Mutating an antibody Fv against a diguanylate cyclase

The target is a diguanylate cyclase from Enterobacteriaceae, possibly a single domain of it: MHRWTFLQKGTMGINRKDIDKLFTGRTVISSIYMDDITQENVMSFLTPVYLAGTLKGIVMVDVNQDNLKNIFYTQDRPLVWRYLNVTLKDMDSGKEILINQSKK

The starting Fv, numbered sequentially along each chain, is: VH: QVQLQQSGPEDVKPGASVKISCKASGYSISDTYKIWNWVKQSPGKGLEWLAHILDDGAALYNPSLKSRATLTVDKSSSTVYLELRSLTSEDSSVYYCARAEIDDNDDYVDYWGQGTTVTVSS VL: DIVMTQTPSSLPVSLGDQASISCRSSQSLRNFFFPNDLEWYLQKPGQSPKLLIYKASNRASGVPDRFSGSGSGTDFTLKISRVEAEDLGIYYCFQRVTTQLTFGAGTKLELK

All structures and binding outcomes here come from computation, and none has been measured.

Trial 1 applies heavy A59R + light F32I, and binding should weaken greatly. In the starting design, our first reference, heavy A59 only grazes target T24, while light F32 lies against target M91, S93 and G94 and makes a backbone hydrogen bond to target Q8. The variant has no reliable pose. Isoleucine may be a poor substitute for the flat ring, but the bulky arginine could also be responsible.

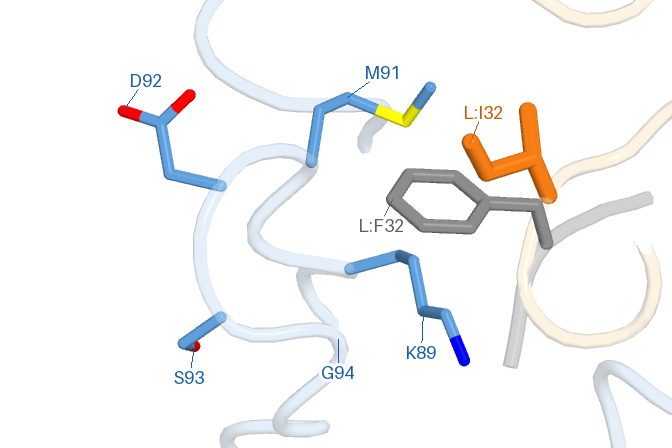
Light F32I beside target K89, M91, S93 and G94, with the old side chain gray, the new one orange and target residues blue. Dashes in these pictures mark polar contacts in a single prediction; the discussion ignores those that don't recur across predictions.

Trial 2 makes light F34V+R96S, which in this binder is predicted to reduce binding. Light F34 covers target N15, R16 and I19. Light R96 makes a backbone hydrogen bond to target R16, despite their like charges. Serine would relieve that repulsion, yet the pair is no improvement, and without a trustworthy pose the cause stays open.

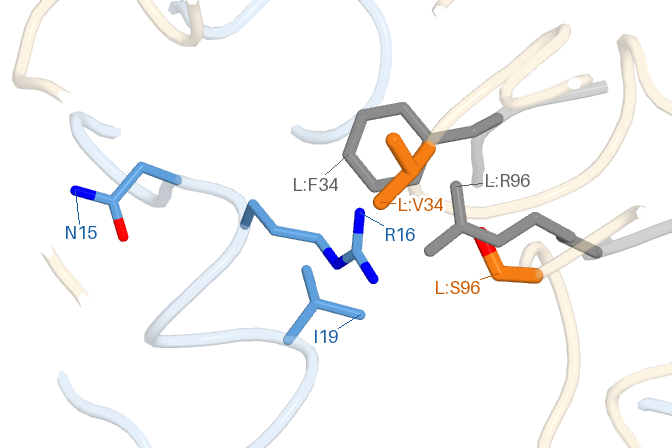
Light F34V+R96S with target N15, R16 and I19.

In trial 3, heavy I102Y + light F34V gives an interface that is likely better than that of the reference. Heavy I102 has no stable contact, whereas the tyrosine rests on target R16, a natural partner for an aromatic ring. The smaller light V34 keeps only target I19. Nearby, heavy Y33, I35 and D106 pick up target R16, D20 and N15 respectively, although light Q27 and F32 lose hydrogen bonds. Since light F34V also appears in trial 2, the tyrosine is the tempting explanation, but neither mutation is tested alone. Both enter the new reference.

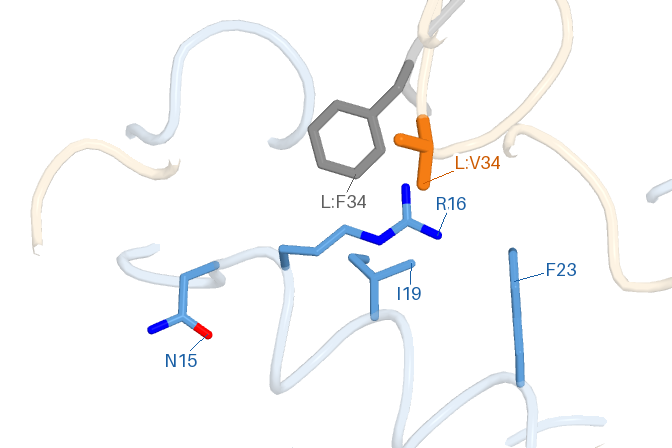
Light F34V with target N15, R16, I19 and F23.

Trial 4 is heavy D56A+D106K + light D37Y+T98I, which according to the structural model sharply decreases binding. In the reference, heavy D56 forms a salt bridge with target R26 and light D37 forms one with target R16, whose backbone also hydrogen-bonds to heavy D106. Light T98 just brushes target F23. The variant cannot be placed confidently, but stripping acids from a basic surface is a plausible cause.

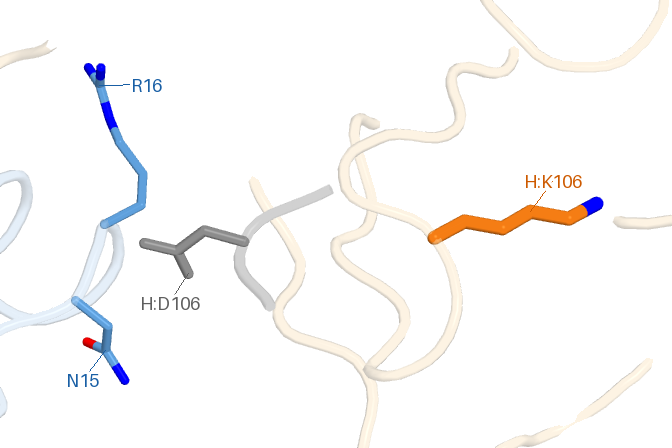
Heavy D106K, laid onto the earlier design's pose, beside target N15 and R16.

When heavy D107N is applied in trial 5, binding should stay about the same. Neither the aspartate nor its neutral amide counterpart touches the target consistently, so this charge alone seems to matter little. The mutation is not kept.

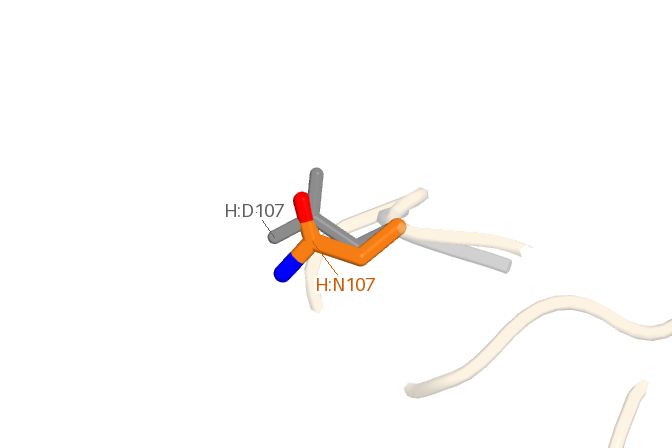
Heavy D107N, with no target residue close enough to draw.

Trial 6 combines heavy L54G+Y102L + light F32N+V34Q and is expected to reduce binding severely. All four original side chains make packing contacts: heavy L54 with target D20 and K21, heavy Y102 with target R16, light F32 with target M91, and light V34 with target I19. The replacements remove bulk or turn nonpolar surface polar, which probably undermines that packing, though no dependable pose shows it.

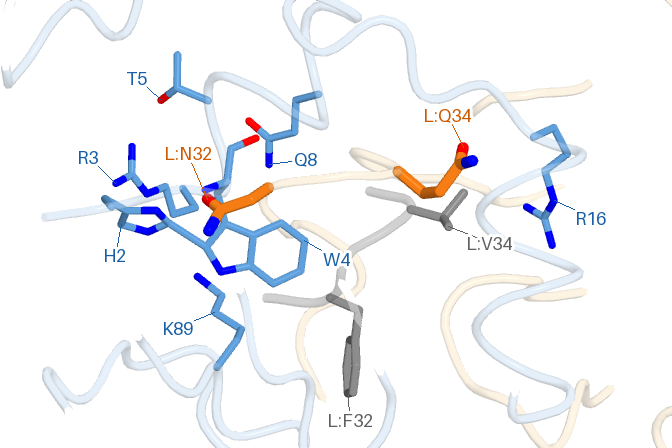
Light F32N+V34Q, laid onto the earlier design's pose, with target residues including W4, Q8, R16 and K89.

For light F33M+R96Q, trial 7, the modelled interface is worse than that of the reference. Light F33 sits in a hydrophobic patch formed by target W4, L7, F23, I58 and M91. Methionine occupies much the same place, exchanging target M91 for L22. Light Q96 keeps the backbone hydrogen bond and packing with target R16 while shedding the like charge. Because that change looks benign, I suspect that a flexible chain fills the patch less well than a rigid ring, but the pair does not separate the two effects.

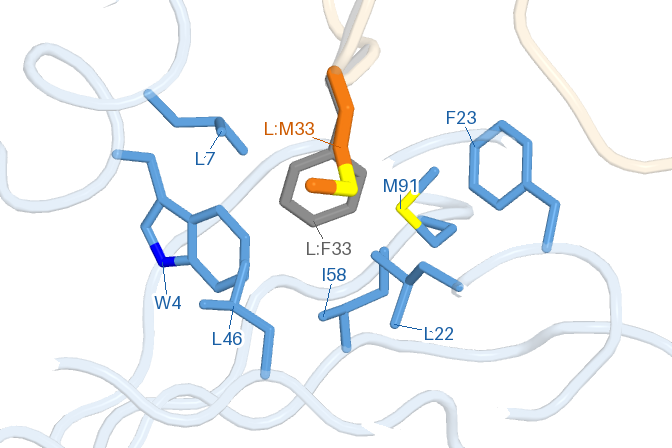
Light F33M among target W4, L7, L22, F23, I58 and M91.

Trial 8, heavy H52Y + light D37H, leaves binding essentially unaffected according to the model. Heavy H52 hardly reaches target D20, while the longer tyrosine hydrogen-bonds to that residue's backbone and lies against both it and target T24. Light H37 trades the salt bridge with target R16 for a hydrogen bond and packing. Other contacts shift both ways, with target F23, for example, gaining heavy L60 and losing light F33. The gains and losses may cancel, and the reference stands.

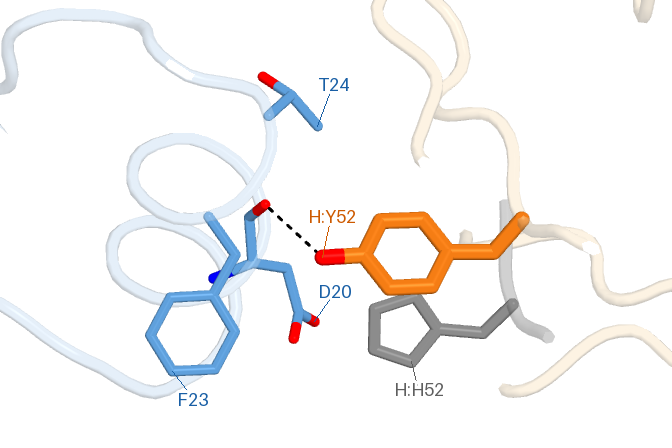
Heavy H52Y with target D20, F23 and T24.

With heavy L60A+Y102F + light F32W+R96L in trial 9, binding should weaken greatly. In the reference, heavy L60 skims target F23 and T24, heavy Y102 and light R96 both meet target R16, and light F32 rests on target M91. The larger tryptophan may not fit, or the surroundings of target R16 may become too nonpolar, but there is no convincing pose to decide from.

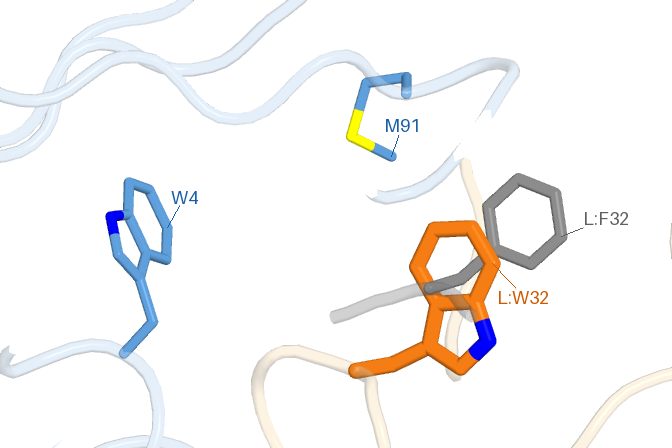
Light F32W with target W4 and M91.

Trial 10 introduces heavy A59Y + light N31E+D37S+T99Y, which is predicted to reduce binding. Heavy position 59 and light position 31 remain marginal contacts, and light Y99 adds target L55 to the threonine's contact with target F23. Light S37, however, offers target R16 only a hydrogen bond in place of a salt bridge, and heavy D106 loses target N15. The missing bridge may contribute, although trial 8 loses it at no net cost, perhaps because other contacts compensate there.

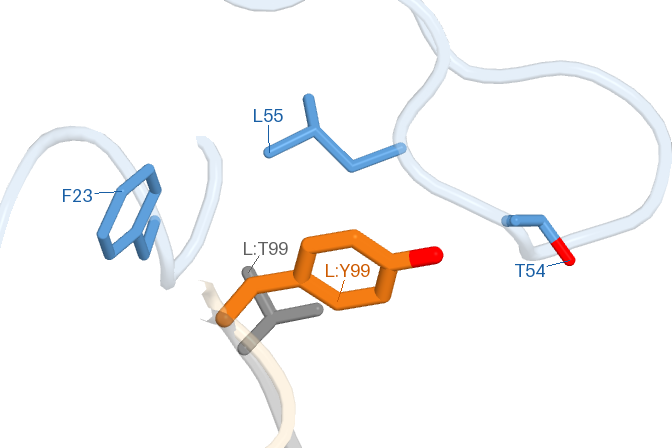
Light T99Y with target F23, T54 and L55.

In trial 11, heavy D106G+D107N+D110V + light N31S yields an interface that is likely better than that of the reference. None of the new residues holds a steady contact, and the glycine gives up those of heavy D106 with target N15 and R16. Heavy Y102 also leaves target R16. Meanwhile light F32 moves from target M91 onto Q8 and K89, recovering its backbone hydrogen bond to Q8. The benefit therefore looks indirect, perhaps through loop shape or a less acidic CDR-H3, and cannot be assigned to one mutation. All four are carried forward.

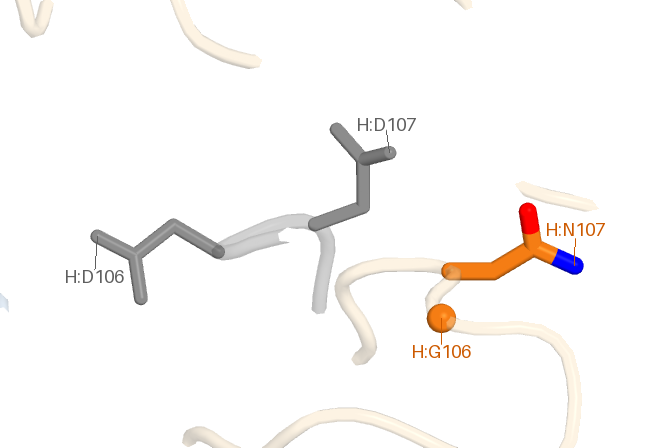
Heavy D106G+D107N, with the old binder laid onto the new pose and no target residue near enough to draw.

Trial 12 is heavy A100R, which according to the structural model increases binding. Neither alanine nor arginine makes a stable contact from this CDR-H3 position. Heavy Y102 returns to target R16 as light V34 leaves it, so the arginine may help position the loop, but the contacts do not establish a mechanism. This variant becomes the reference.

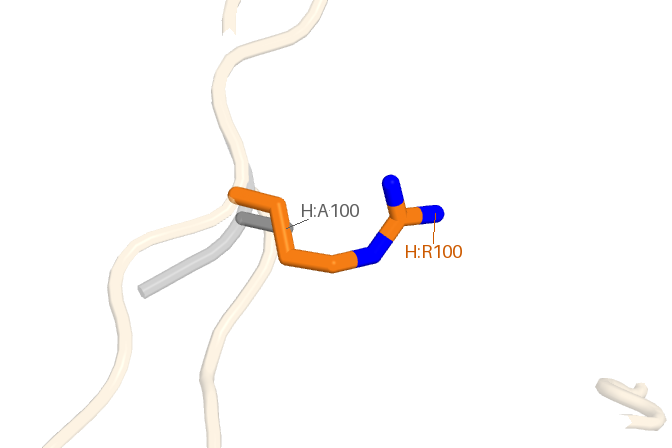
Heavy A100R, with no target residue within drawing range.

When heavy Y33K+Y102F is applied in trial 13, binding should fall steeply. Heavy Y33 lies along target R16, K17 and D20 and hydrogen-bonds to D20, whereas lysine merely brushes target N15 and K17. Heavy F102 still covers target R16 and adds K17. Heavy L54 also loses target D20, and light F33 loses target F23. The lysine is the likelier culprit, since it replaces a well-seated ring with a positive charge beside basic residues.

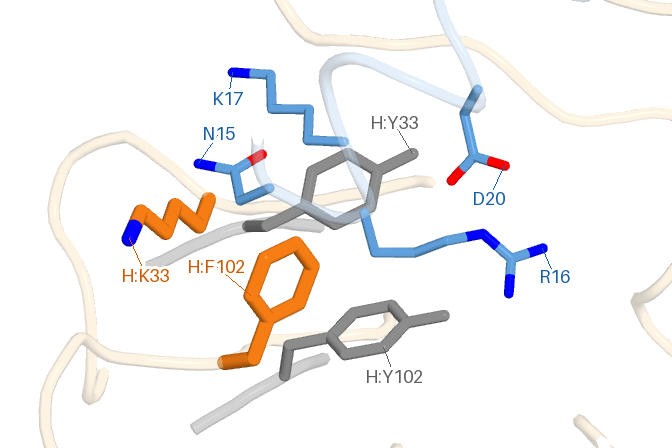
Heavy Y33K+Y102F with target N15, R16, K17 and D20.

Trial 14 makes heavy Y33T+D56E+L60T + light F33L, which is expected to reduce binding drastically. It removes both the heavy Y33 ring at target D20 and the light F33 ring in the hydrophobic patch. It also lengthens heavy D56, which now bridges target K21 and R26, while heavy L60 is only peripheral. Losing both aromatics could explain the result, but the variant has no reliable pose to confirm that.

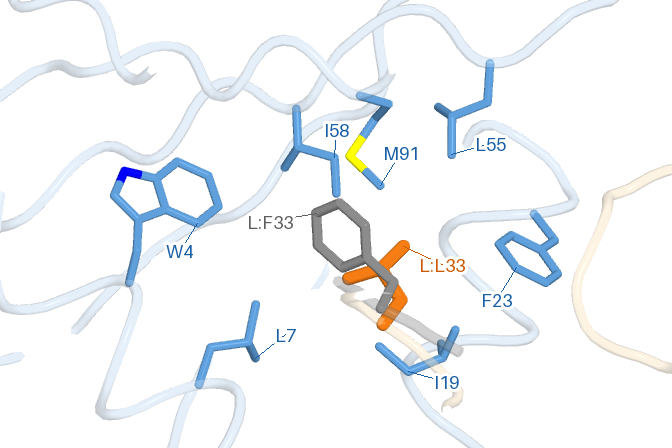
Light F33L among target W4, L7, I19, F23, I58 and M91.

For heavy Y33D, trial 15, the predicted interface is worse than that of the reference. Aspartate keeps contact with target K17 and forms a salt bridge with target K21, but gives up the tyrosine's packing on target R16 and D20 and its hydrogen bond. Light R96 gains a salt bridge with target D20, while light F33 and V34 both lose target F23. This single mutation is the clearest evidence for the tyrosine, as the new salt bridges apparently do not make up for it.

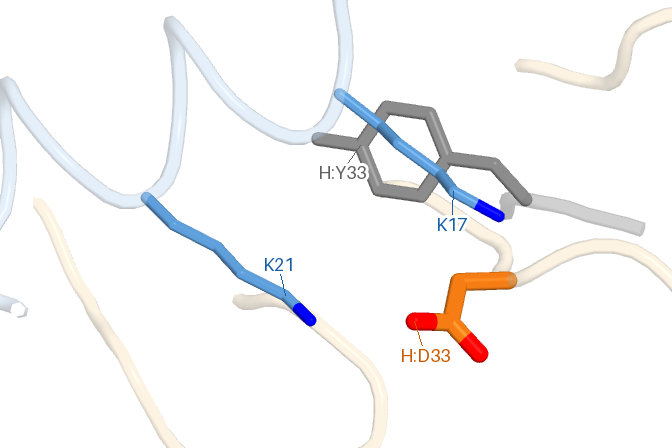
Heavy Y33D beside target K17 and K21, with the old binder laid onto the new pose.

The best design is the reference from trial 12, carrying heavy A100R+I102Y+D106G+D107N+D110V + light N31S+F34V. It is predicted to bind far better than the start, with moderate confidence in the modelled interface.

Its sequence is: VH: QVQLQQSGPEDVKPGASVKISCKASGYSISDTYKIWNWVKQSPGKGLEWLAHILDDGAALYNPSLKSRATLTVDKSSSTVYLELRSLTSEDSSVYYCARREYDDNGNYVVYWGQGTTVTVSS VL: DIVMTQTPSSLPVSLGDQASISCRSSQSLRSFFVPNDLEWYLQKPGQSPKLLIYKASNRASGVPDRFSGSGSGTDFTLKISRVEAEDLGIYYCFQRVTTQLTFGAGTKLELK

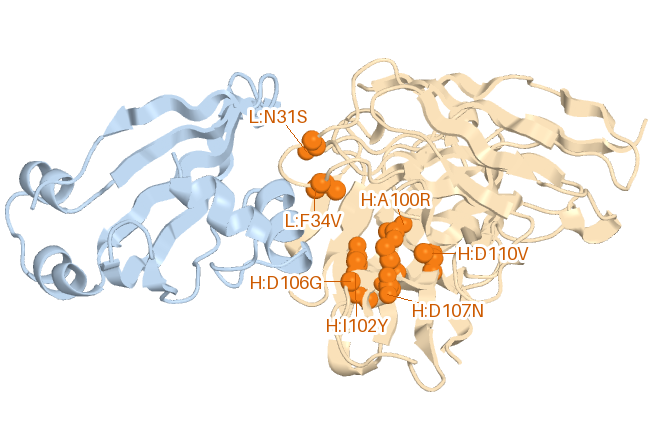
The whole final complex, with the target pale blue, the binder pale orange and side chains that differ from the start as orange spheres.

The predictions favor a binder that serves two kinds of surface on this target. The hydrophobic patch around target W4, I19, F23, I58 and M91 appears to suit a phenylalanine at light 33, with light F32 alongside at target Q8 and K89, and the smaller light V34 and T99 against target F23. The charged stretch from target R16 to R26 suits rings and well-placed acids: heavy Y33 hydrogen-bonding to target D20, heavy Y102 and light D37 at target R16, and heavy D56 at target K21 and R26, with heavy L54 packing nearby. Of these, only heavy Y33 is tested alone, so the rest are inferences from contacts and combined mutations.

Away from direct contact, the predictions favor arginine at heavy 100 and, as part of a combined change, fewer aspartates in CDR-H3. They disfavor a charged residue at heavy 33, combinations that replace the phenylalanines at light 32 or 33, and removing several of the acids that face the target's arginines at once.